Edits to a minibinder against GroES

The target is the protein GroES from vascular plants (Tracheophyta).

Target sequence: MASIASRFTPLLDRVLVEKLVPPAKSVGGVLLPETQKHINAGTVVAVGQGVYNTDGEIVPNLCKVGDKVLLPDWGGVEIKLEDKSYEVFRDKSILAIMSDFE

Starting binder sequence: SEIIYAMEELVRKYREGESFEREISKIAGEKARVYLDFYENELTVIVRRRDTGELLAIIRYIIEEGSEEQAEDFFITLLSLLKALEDALNQ

This is the structural model for those sequences.
């Protein structure tokens, strides 16, 4: 029932992001050159509790589950779970939160 | 820096034929098997379901000298992954 991703608990200030899958393929169904026009983006699926400050209090992460986020091109830990691509970033490394996509 | 030393030591043991795969598999539990693939400066950890061979997870680590943050990120992520796998497979 529950997926591996739903059981994945990022530690500290890490967040698990399900990456946006770019359109598939080449000329028969996709006319996509191998250029750098892809955007690294995704949806937050799990967040850690945050990090402790010097007073011993938890500073919570800014990202929340469900947020649409823009990611840097490097610096994350790439993982693949059950045929879906994810990447783990530190909360502070997220470039933008793009909420309210209604 | 202790996290960097731990990761470098584990990679060194793997290169020298140590049983790193066996040690990580113990953490992942009896229902999963962990494989390591080291190529060019990249360590790939592959986890498969032991009874079926089904691919469960892949995680990659790029080994860079002195990159304490990258080693920490990988180790912490690997621990979260192994725990999630154990929980999922014991259901």
């Amino acid at each position: 029932m529950a997926s591996i991703a739903s059981r994945f608990t990022p530690l500290l200030d890490r967040v698990l992001v399900e990456k946006l899958v770019p359109p598939a393929k080449s000329v028969g169904g996709v006319l996509l050159p191998e250029t750098q026009k892809h955007i690294n983006a995704g949806t937050v699926v799990a967040v850690g509790q945050g990090v402790y400050n010097t007073d011993g209090e938890i500073v919570p992460n800014l990202c929340k589950v469900g947020d649409k986020v823009l990611l840097p091109d490097w610096g994350g830990v790439e993982i693949k779970l059950e045929d879906k691509s994810y990447e783990v970033f530190r909360d502070k490394s997220i470039l933008a939160i793009m909420s309210d996509f209604e | 820096s202790e996290i960097i030393y731990a990761m470098e030591e584990l990679v060194r043991k793997y290169r020298e034929g140590e049983s790193f795969e066996r040690e990580i598999s113990k953490i992942a539990g009896e229902k999963a098997r962990v494989y390591l693939d080291f190529y060019e400066n990249e360590l790939t950890v592959i986890v498969r379901r032991r009874d079926t061979g089904e691919l469960l997870a892949i995680i990659r680590y790029i080994i860079e000298e002195g990159s304490e943050e990258q080693a920490e990120d990988f180790f912490i992520t690997l621990l979260s992954l192994l725990k999630a796998l154990e929980d999922a497979l014991n259901q």

Every structure and outcome described here is computed rather than measured.

We begin with L56Q+L85P. Binder Leu56, on strand 3, and Leu85, on helix 3, both rest against target Ile4, and Leu56 also makes a backbone hydrogen bond to target Glu82. The mutant is far inferior by the score, and has no reliably predicted pose. Proline probably disrupts the helix while glutamine removes a nonpolar contact, but we cannot separate the two effects.

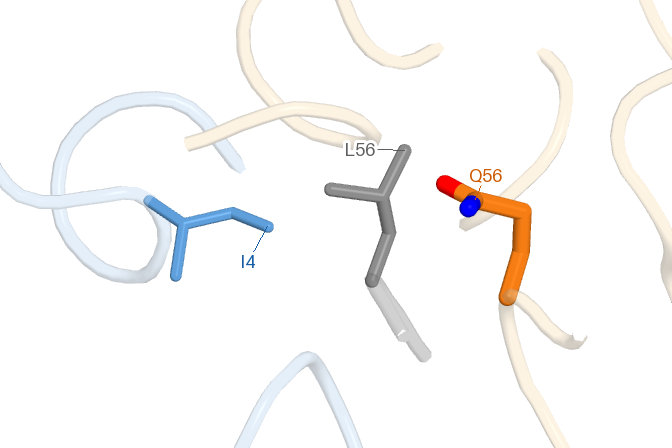
L56Q beside target Ile4, with the old side chain in gray, the new one in orange and target residues in blue. The close-ups each come from a single predicted structure, whose polar contacts are dashed; a bond that most other predictions lack is treated as absent in the text.

Next comes S80L. Binder Ser80, on helix 3, touches target Phe8 and hydrogen-bonds to the backbone of target Thr9. The edit is predicted to be damaging, and the binder's placement becomes uncertain. Leucine has no hydroxyl to make that bond, and may also be too large for the space.

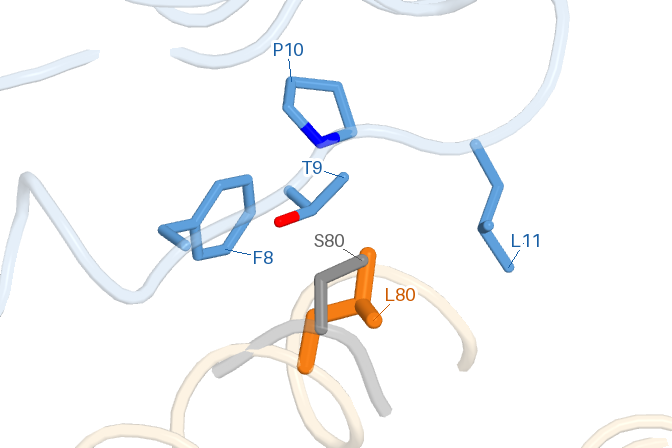
S80L with target Phe8, Thr9, Pro10 and Leu11.

T77A+L85I changes two residues on helix 3, where Thr77 meets target Val77 and Val88, and Leu85 meets target Ile4. This mutant is superior by the score and becomes the parent sequence, the design that subsequent edits build on. Ala77 still touches target Val77, Ile85 keeps target Ile4, and binder Leu81 now reaches the target's Phe8 and Leu81. Alanine favors helices and may let this one settle closer, though either edit could account for the gain.

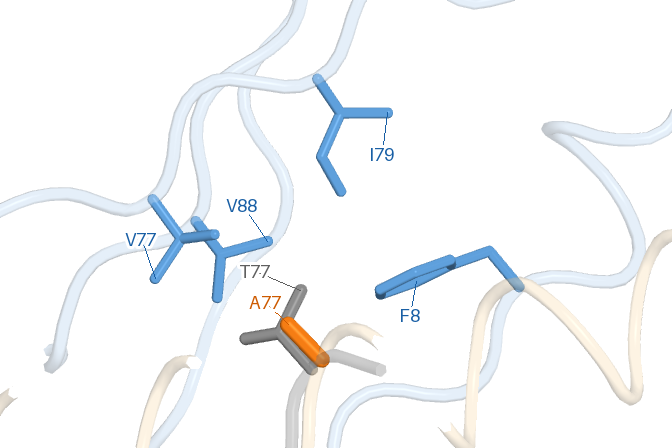
T77A among target Phe8, Val77, Ile79 and Val88.

Now consider Y61A, on strand 3, where binder Tyr61 has no consistent contact with the target. The prediction is that this edit is highly advantageous, and it joins the parent sequence. Ala61 and binder Phe74 both come against target Val77, and binder Ala84 reaches target Ile4, although binder Glu69 stops packing against target Arg90. The likely explanation is that the tyrosine ring obstructs a close fit. A residue can matter even without steady contacts of its own.

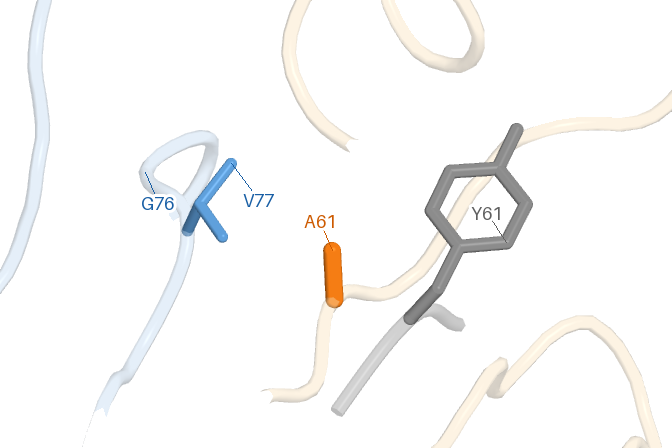
Y61A beside target Gly76 and Val77.

In R60P+I76S, we replace strand residue Arg60, which touches target Glu78 and pairs with its backbone, and helix residue Ile76, which lies against target Leu11 and Arg14. The result is inferior by the score. Pro60 still touches Glu78 but loses the hydrogen bond, Ser76 only grazes its neighbors, and binder residues 59, 61 and 74 lose target Val77. Proline lacks the amide hydrogen used in strand pairing and serine offers little nonpolar surface, so both may contribute.

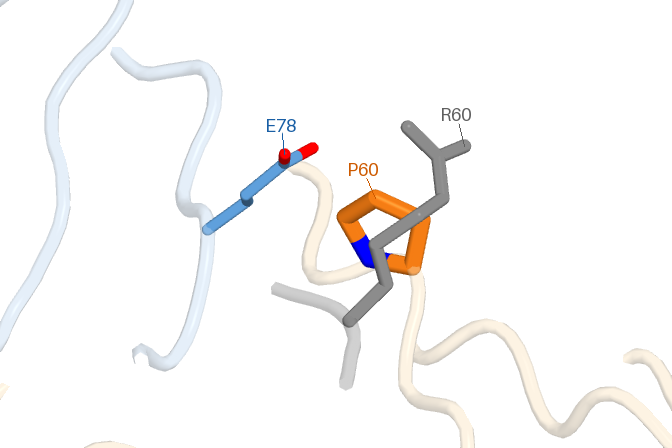
R60P next to target Glu78.

I58M+L81F also spans strand and helix. Binder Ile58 makes a backbone hydrogen bond with target Lys80, while binder Leu81 sits against target Phe8 and Ile79. Together the edits are predicted to be severely damaging. Neither new residue holds a steady contact, and binder Ala84 loses target Ile4. Perhaps the rigid phenyl ring cannot fit where leucine does, although methionine may share the blame.

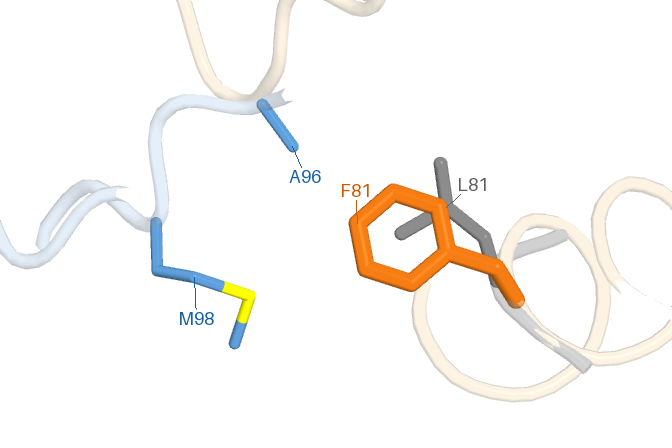
L81F with target Ala96 and Met98, the old binder superimposed on the new pose.

With Q70M+A77N we are again on helix 3, where Gln70 just brushes target Trp74 and Ala77 nestles against target Val77 and Val88. By the score, this mutant is far inferior to the parent sequence. No dependable pose emerges. Asparagine plausibly forces a larger, polar group into a tight nonpolar space, but its effect is not isolated from that of Q70M.

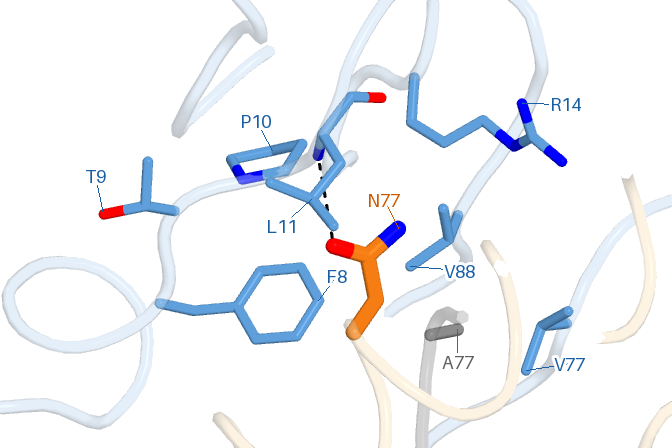
A77N with nearby target residues, including Phe8, Leu11, Val77 and Val88.

What about I59V+A61V? On the binder's strand, Ile59 touches target Val77 and Ile79, and Ala61 touches the same valine. The pair is predicted to be very damaging. Val59 retains only Ile79, and Val61 hardly reaches target Gly76 and Val77. Elsewhere, binder Glu69 and Leu89 gain target Arg90 and Met1, respectively, while binder Ala84 loses target Ile4. Shortening one side chain and enlarging the other seems to spoil the fit, even though both stay hydrophobic.

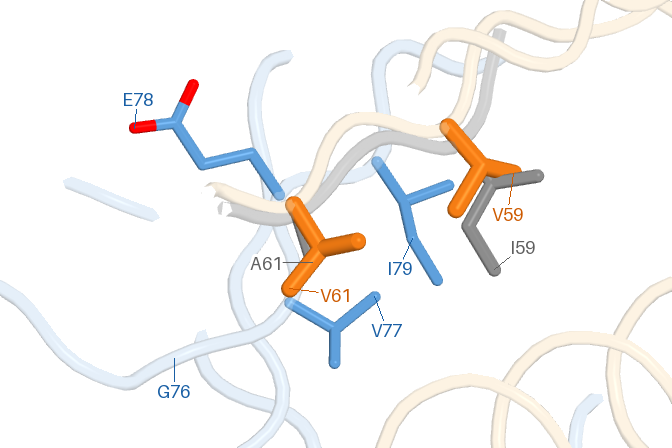
I59V+A61V along target Gly76, Val77, Glu78 and Ile79.

F74W exchanges one aromatic residue for another on helix 3, where Phe74 leans on target Val77. This mutant comes out inferior by the score. Trp74 touches the same valine, so the contacts do not explain the difference; the larger ring may simply be harder to accommodate.

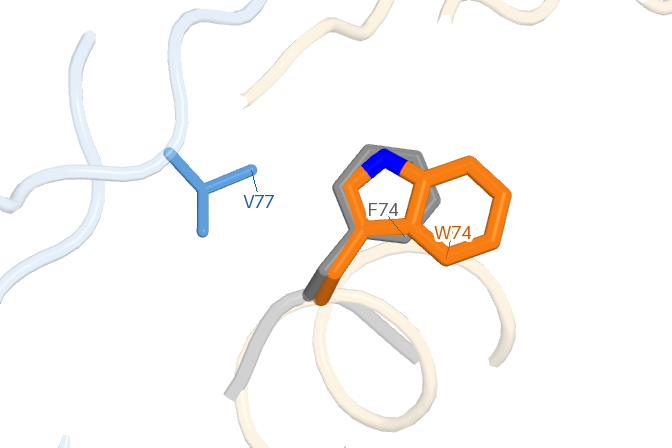
F74W beside target Val77.

I59Y returns us to binder Ile59, the strand residue lying across target Val77 and Ile79. The edit is predicted to be strongly damaging, leaving no trustworthy placement for the binder. Tyrosine is probably too long and too polar at its tip for this patch. Taken with the valine mutant, that suggests a space well matched to isoleucine.

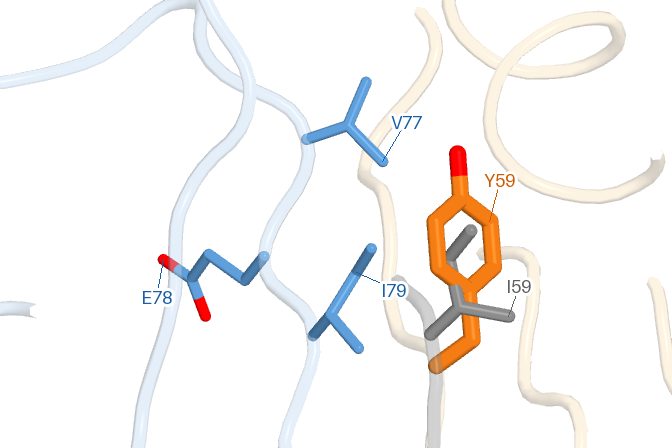
I59Y with target Val77, Glu78 and Ile79, the mutant superimposed on the earlier design's pose.

D87K reverses a charge near the end of helix 3, where Asp87 makes only glancing contact with target Arg7. The edit is predicted to be tolerated, with essentially no change, and the parent sequence keeps aspartate. Lys87 likewise skims Arg7, while binder Phe74 loses target Val77 and binder Ala84 loses target Ile4. Presumably a flexible lysine at the rim can keep its charge away from the arginine.

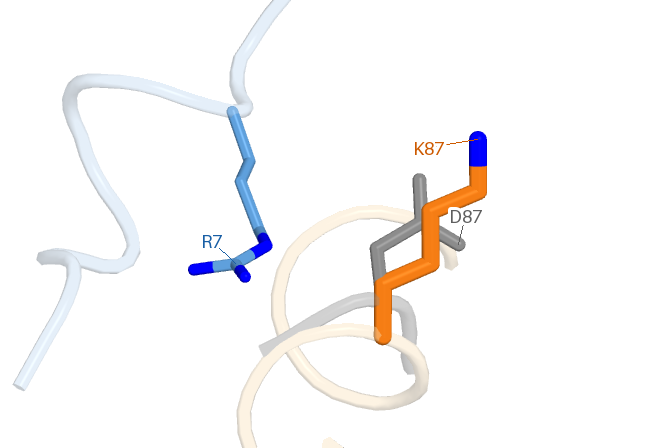
D87K near target Arg7.

Now take I58T+K83L. Binder Ile58 pairs with the backbone of target Lys80, and Lys83, on helix 3, has no regular partner on the target. The combination is predicted to be advantageous, and both edits enter the parent sequence. Thr58 preserves the backbone bond, and Leu83 also lacks a steady contact. Binder Ile3, Glu69 and Asp87 now meet target Leu11, Arg90 and Arg7, respectively, while binder Phe74 and Ala84 give up target Val77 and Ile4. Threonine suits an exposed strand and leucine suits a helix, so the benefit may be indirect, and we cannot assign it to either edit.

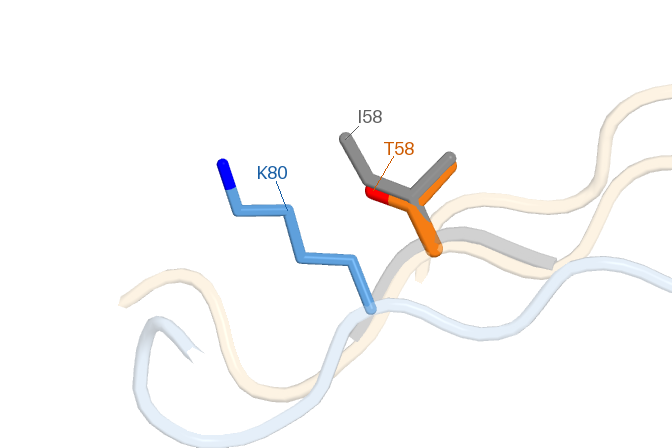
I58T beside target Lys80.

R60H alters binder Arg60, which now forms both a backbone hydrogen bond and a salt bridge with target Glu78. By the score the mutant is about level with the parent sequence, and it is not carried forward. His60 keeps the backbone pairing and makes its own hydrogen bond to Glu78, which apparently stands in for the salt bridge.

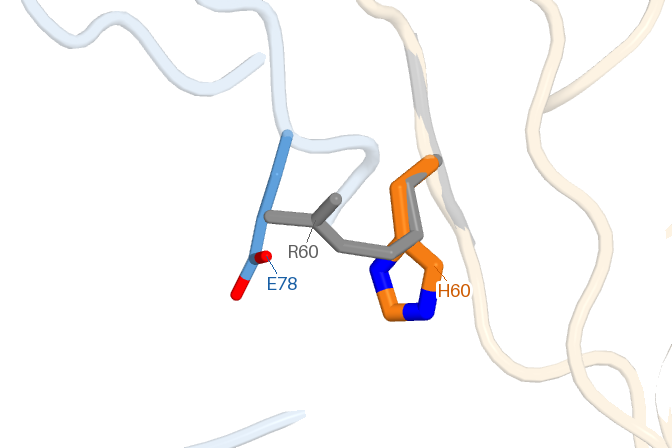
R60H next to target Glu78.

R60E+I85T changes that same partner of target Glu78, along with binder Ile85, which rests on target Ile4. Here the predicted effect is damaging. Glu60 retains the backbone bond but brings a negative charge close to Glu78, and Thr85 scarcely meets Ile4. Binder Ile3, Glu69 and Leu81 also lose their packing against target Leu11, Arg90 and Ile79, respectively. Charge repulsion and reduced nonpolar contact are both plausible causes.

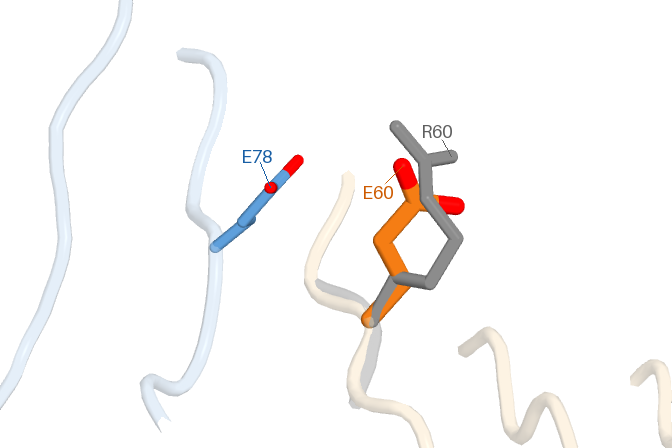
R60E next to target Glu78.

In A57K+A84K, two binder alanines become lysines. Ala57, on the strand, lightly brushes target Lys80 and Leu81, while Ala84, on the helix, sits against target Arg7 and Phe8. The mutant is greatly inferior by the score, and its pose is unresolved. A long, positive side chain at position 84 would probably crowd Phe8 and repel Arg7, though Lys57 could also interfere.

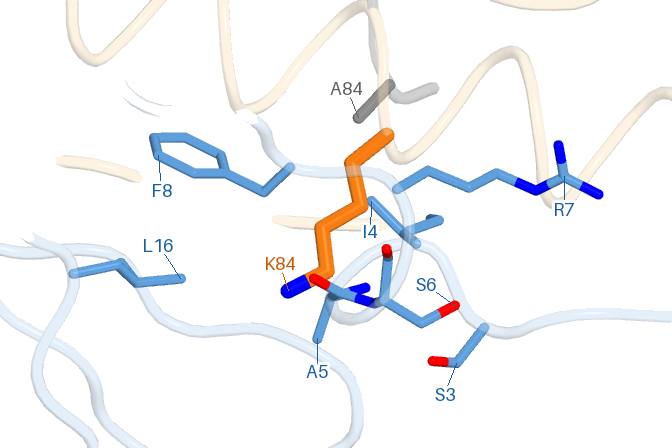
A84K with target residues including Ile4, Arg7 and Phe8, the mutant superimposed on the earlier design's pose.

We turn to D73P, on helix 3, where Asp73 forms salt bridges with target Arg14 and Arg90. This single edit is predicted to be severely damaging. Pro73 only grazes target Arg14 and Val77, and binder Glu69 loses both its packing and its salt bridge with Arg90. Proline removes the charge and probably distorts the helix too, so we cannot attribute the whole loss to the salt bridges.

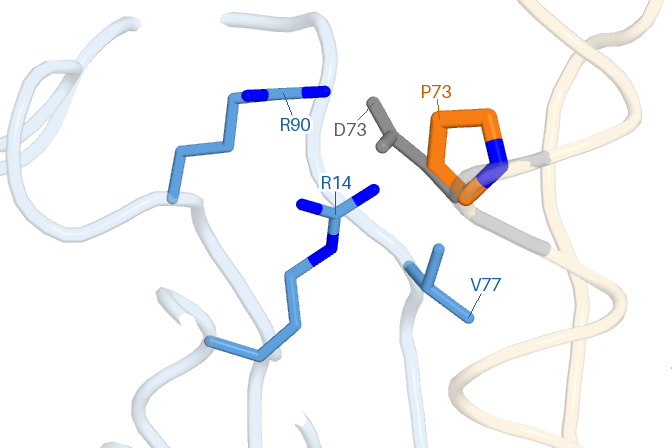
D73P among target Arg14, Val77 and Arg90.

D87E lengthens binder Asp87, which in the current parent sequence touches target Arg7 and forms a salt bridge with it. The edit is predicted to be tolerated, with no clear gain or loss, so aspartate stays. Glu87 makes the same interactions, although binder Glu69 stops packing against target Arg90. Either acid seems able to reach the flexible Arg7.

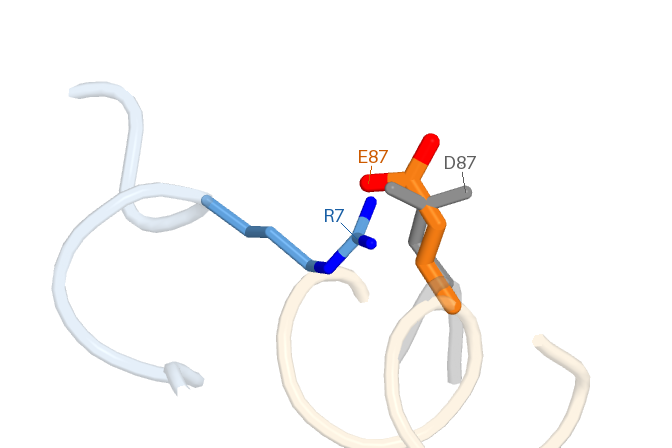
D87E near target Arg7.

The best design overall therefore carries I58T+Y61A+T77A+K83L+L85I. It is far superior to the starting binder by the score, and its interface is predicted with confidence.

Final binder sequence: SEIIYAMEELVRKYREGESFEREISKIAGEKARVYLDFYENELTVIVRRRDTGELLATIRAIIEEGSEEQAEDFFIALLSLLLAIEDALNQ

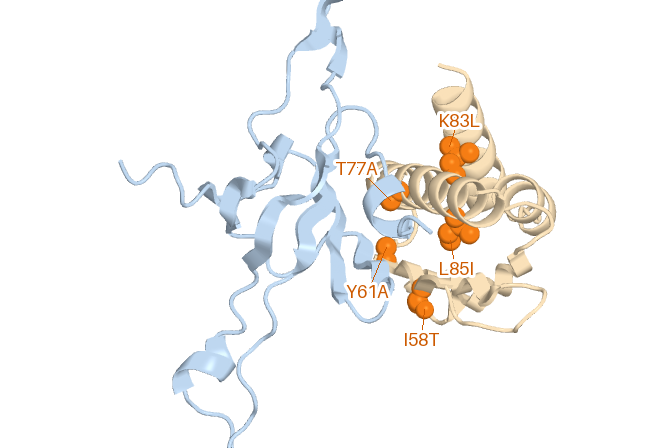
The whole final complex, with the target in pale blue, the binder in pale orange and side chains that differ from the start as orange spheres.

So what does this target want? The predictions favor a binder strand whose residues 58 and 60 pair with the backbone of target Lys80 and Glu78. Threonine serves at 58, and arginine or histidine at 60. Facing the target's Val77 and Ile79 patch, they favor isoleucine at binder position 59 and a small alanine at 61.

Along binder helix 3, they favor small residues where the surfaces meet closely: Ala77, Ala84 and Ser80, with its hydrogen bond to target Thr9. Around these, aliphatic Ile76, Leu81 and Ile85 cover target Leu11, Phe8 and Ile4, respectively. Acids at binder positions 69, 72 and 73 complement target Arg14 and Arg90, while position 87 is more forgiving.

The single edits argue against tyrosine at binder position 59 or 61, proline at 73, tryptophan at 74 and leucine at 80. With less certainty, the paired edits warn against other prolines in this strand and helix, an acid facing target Glu78, and polar or bulky replacements at the close nonpolar contacts.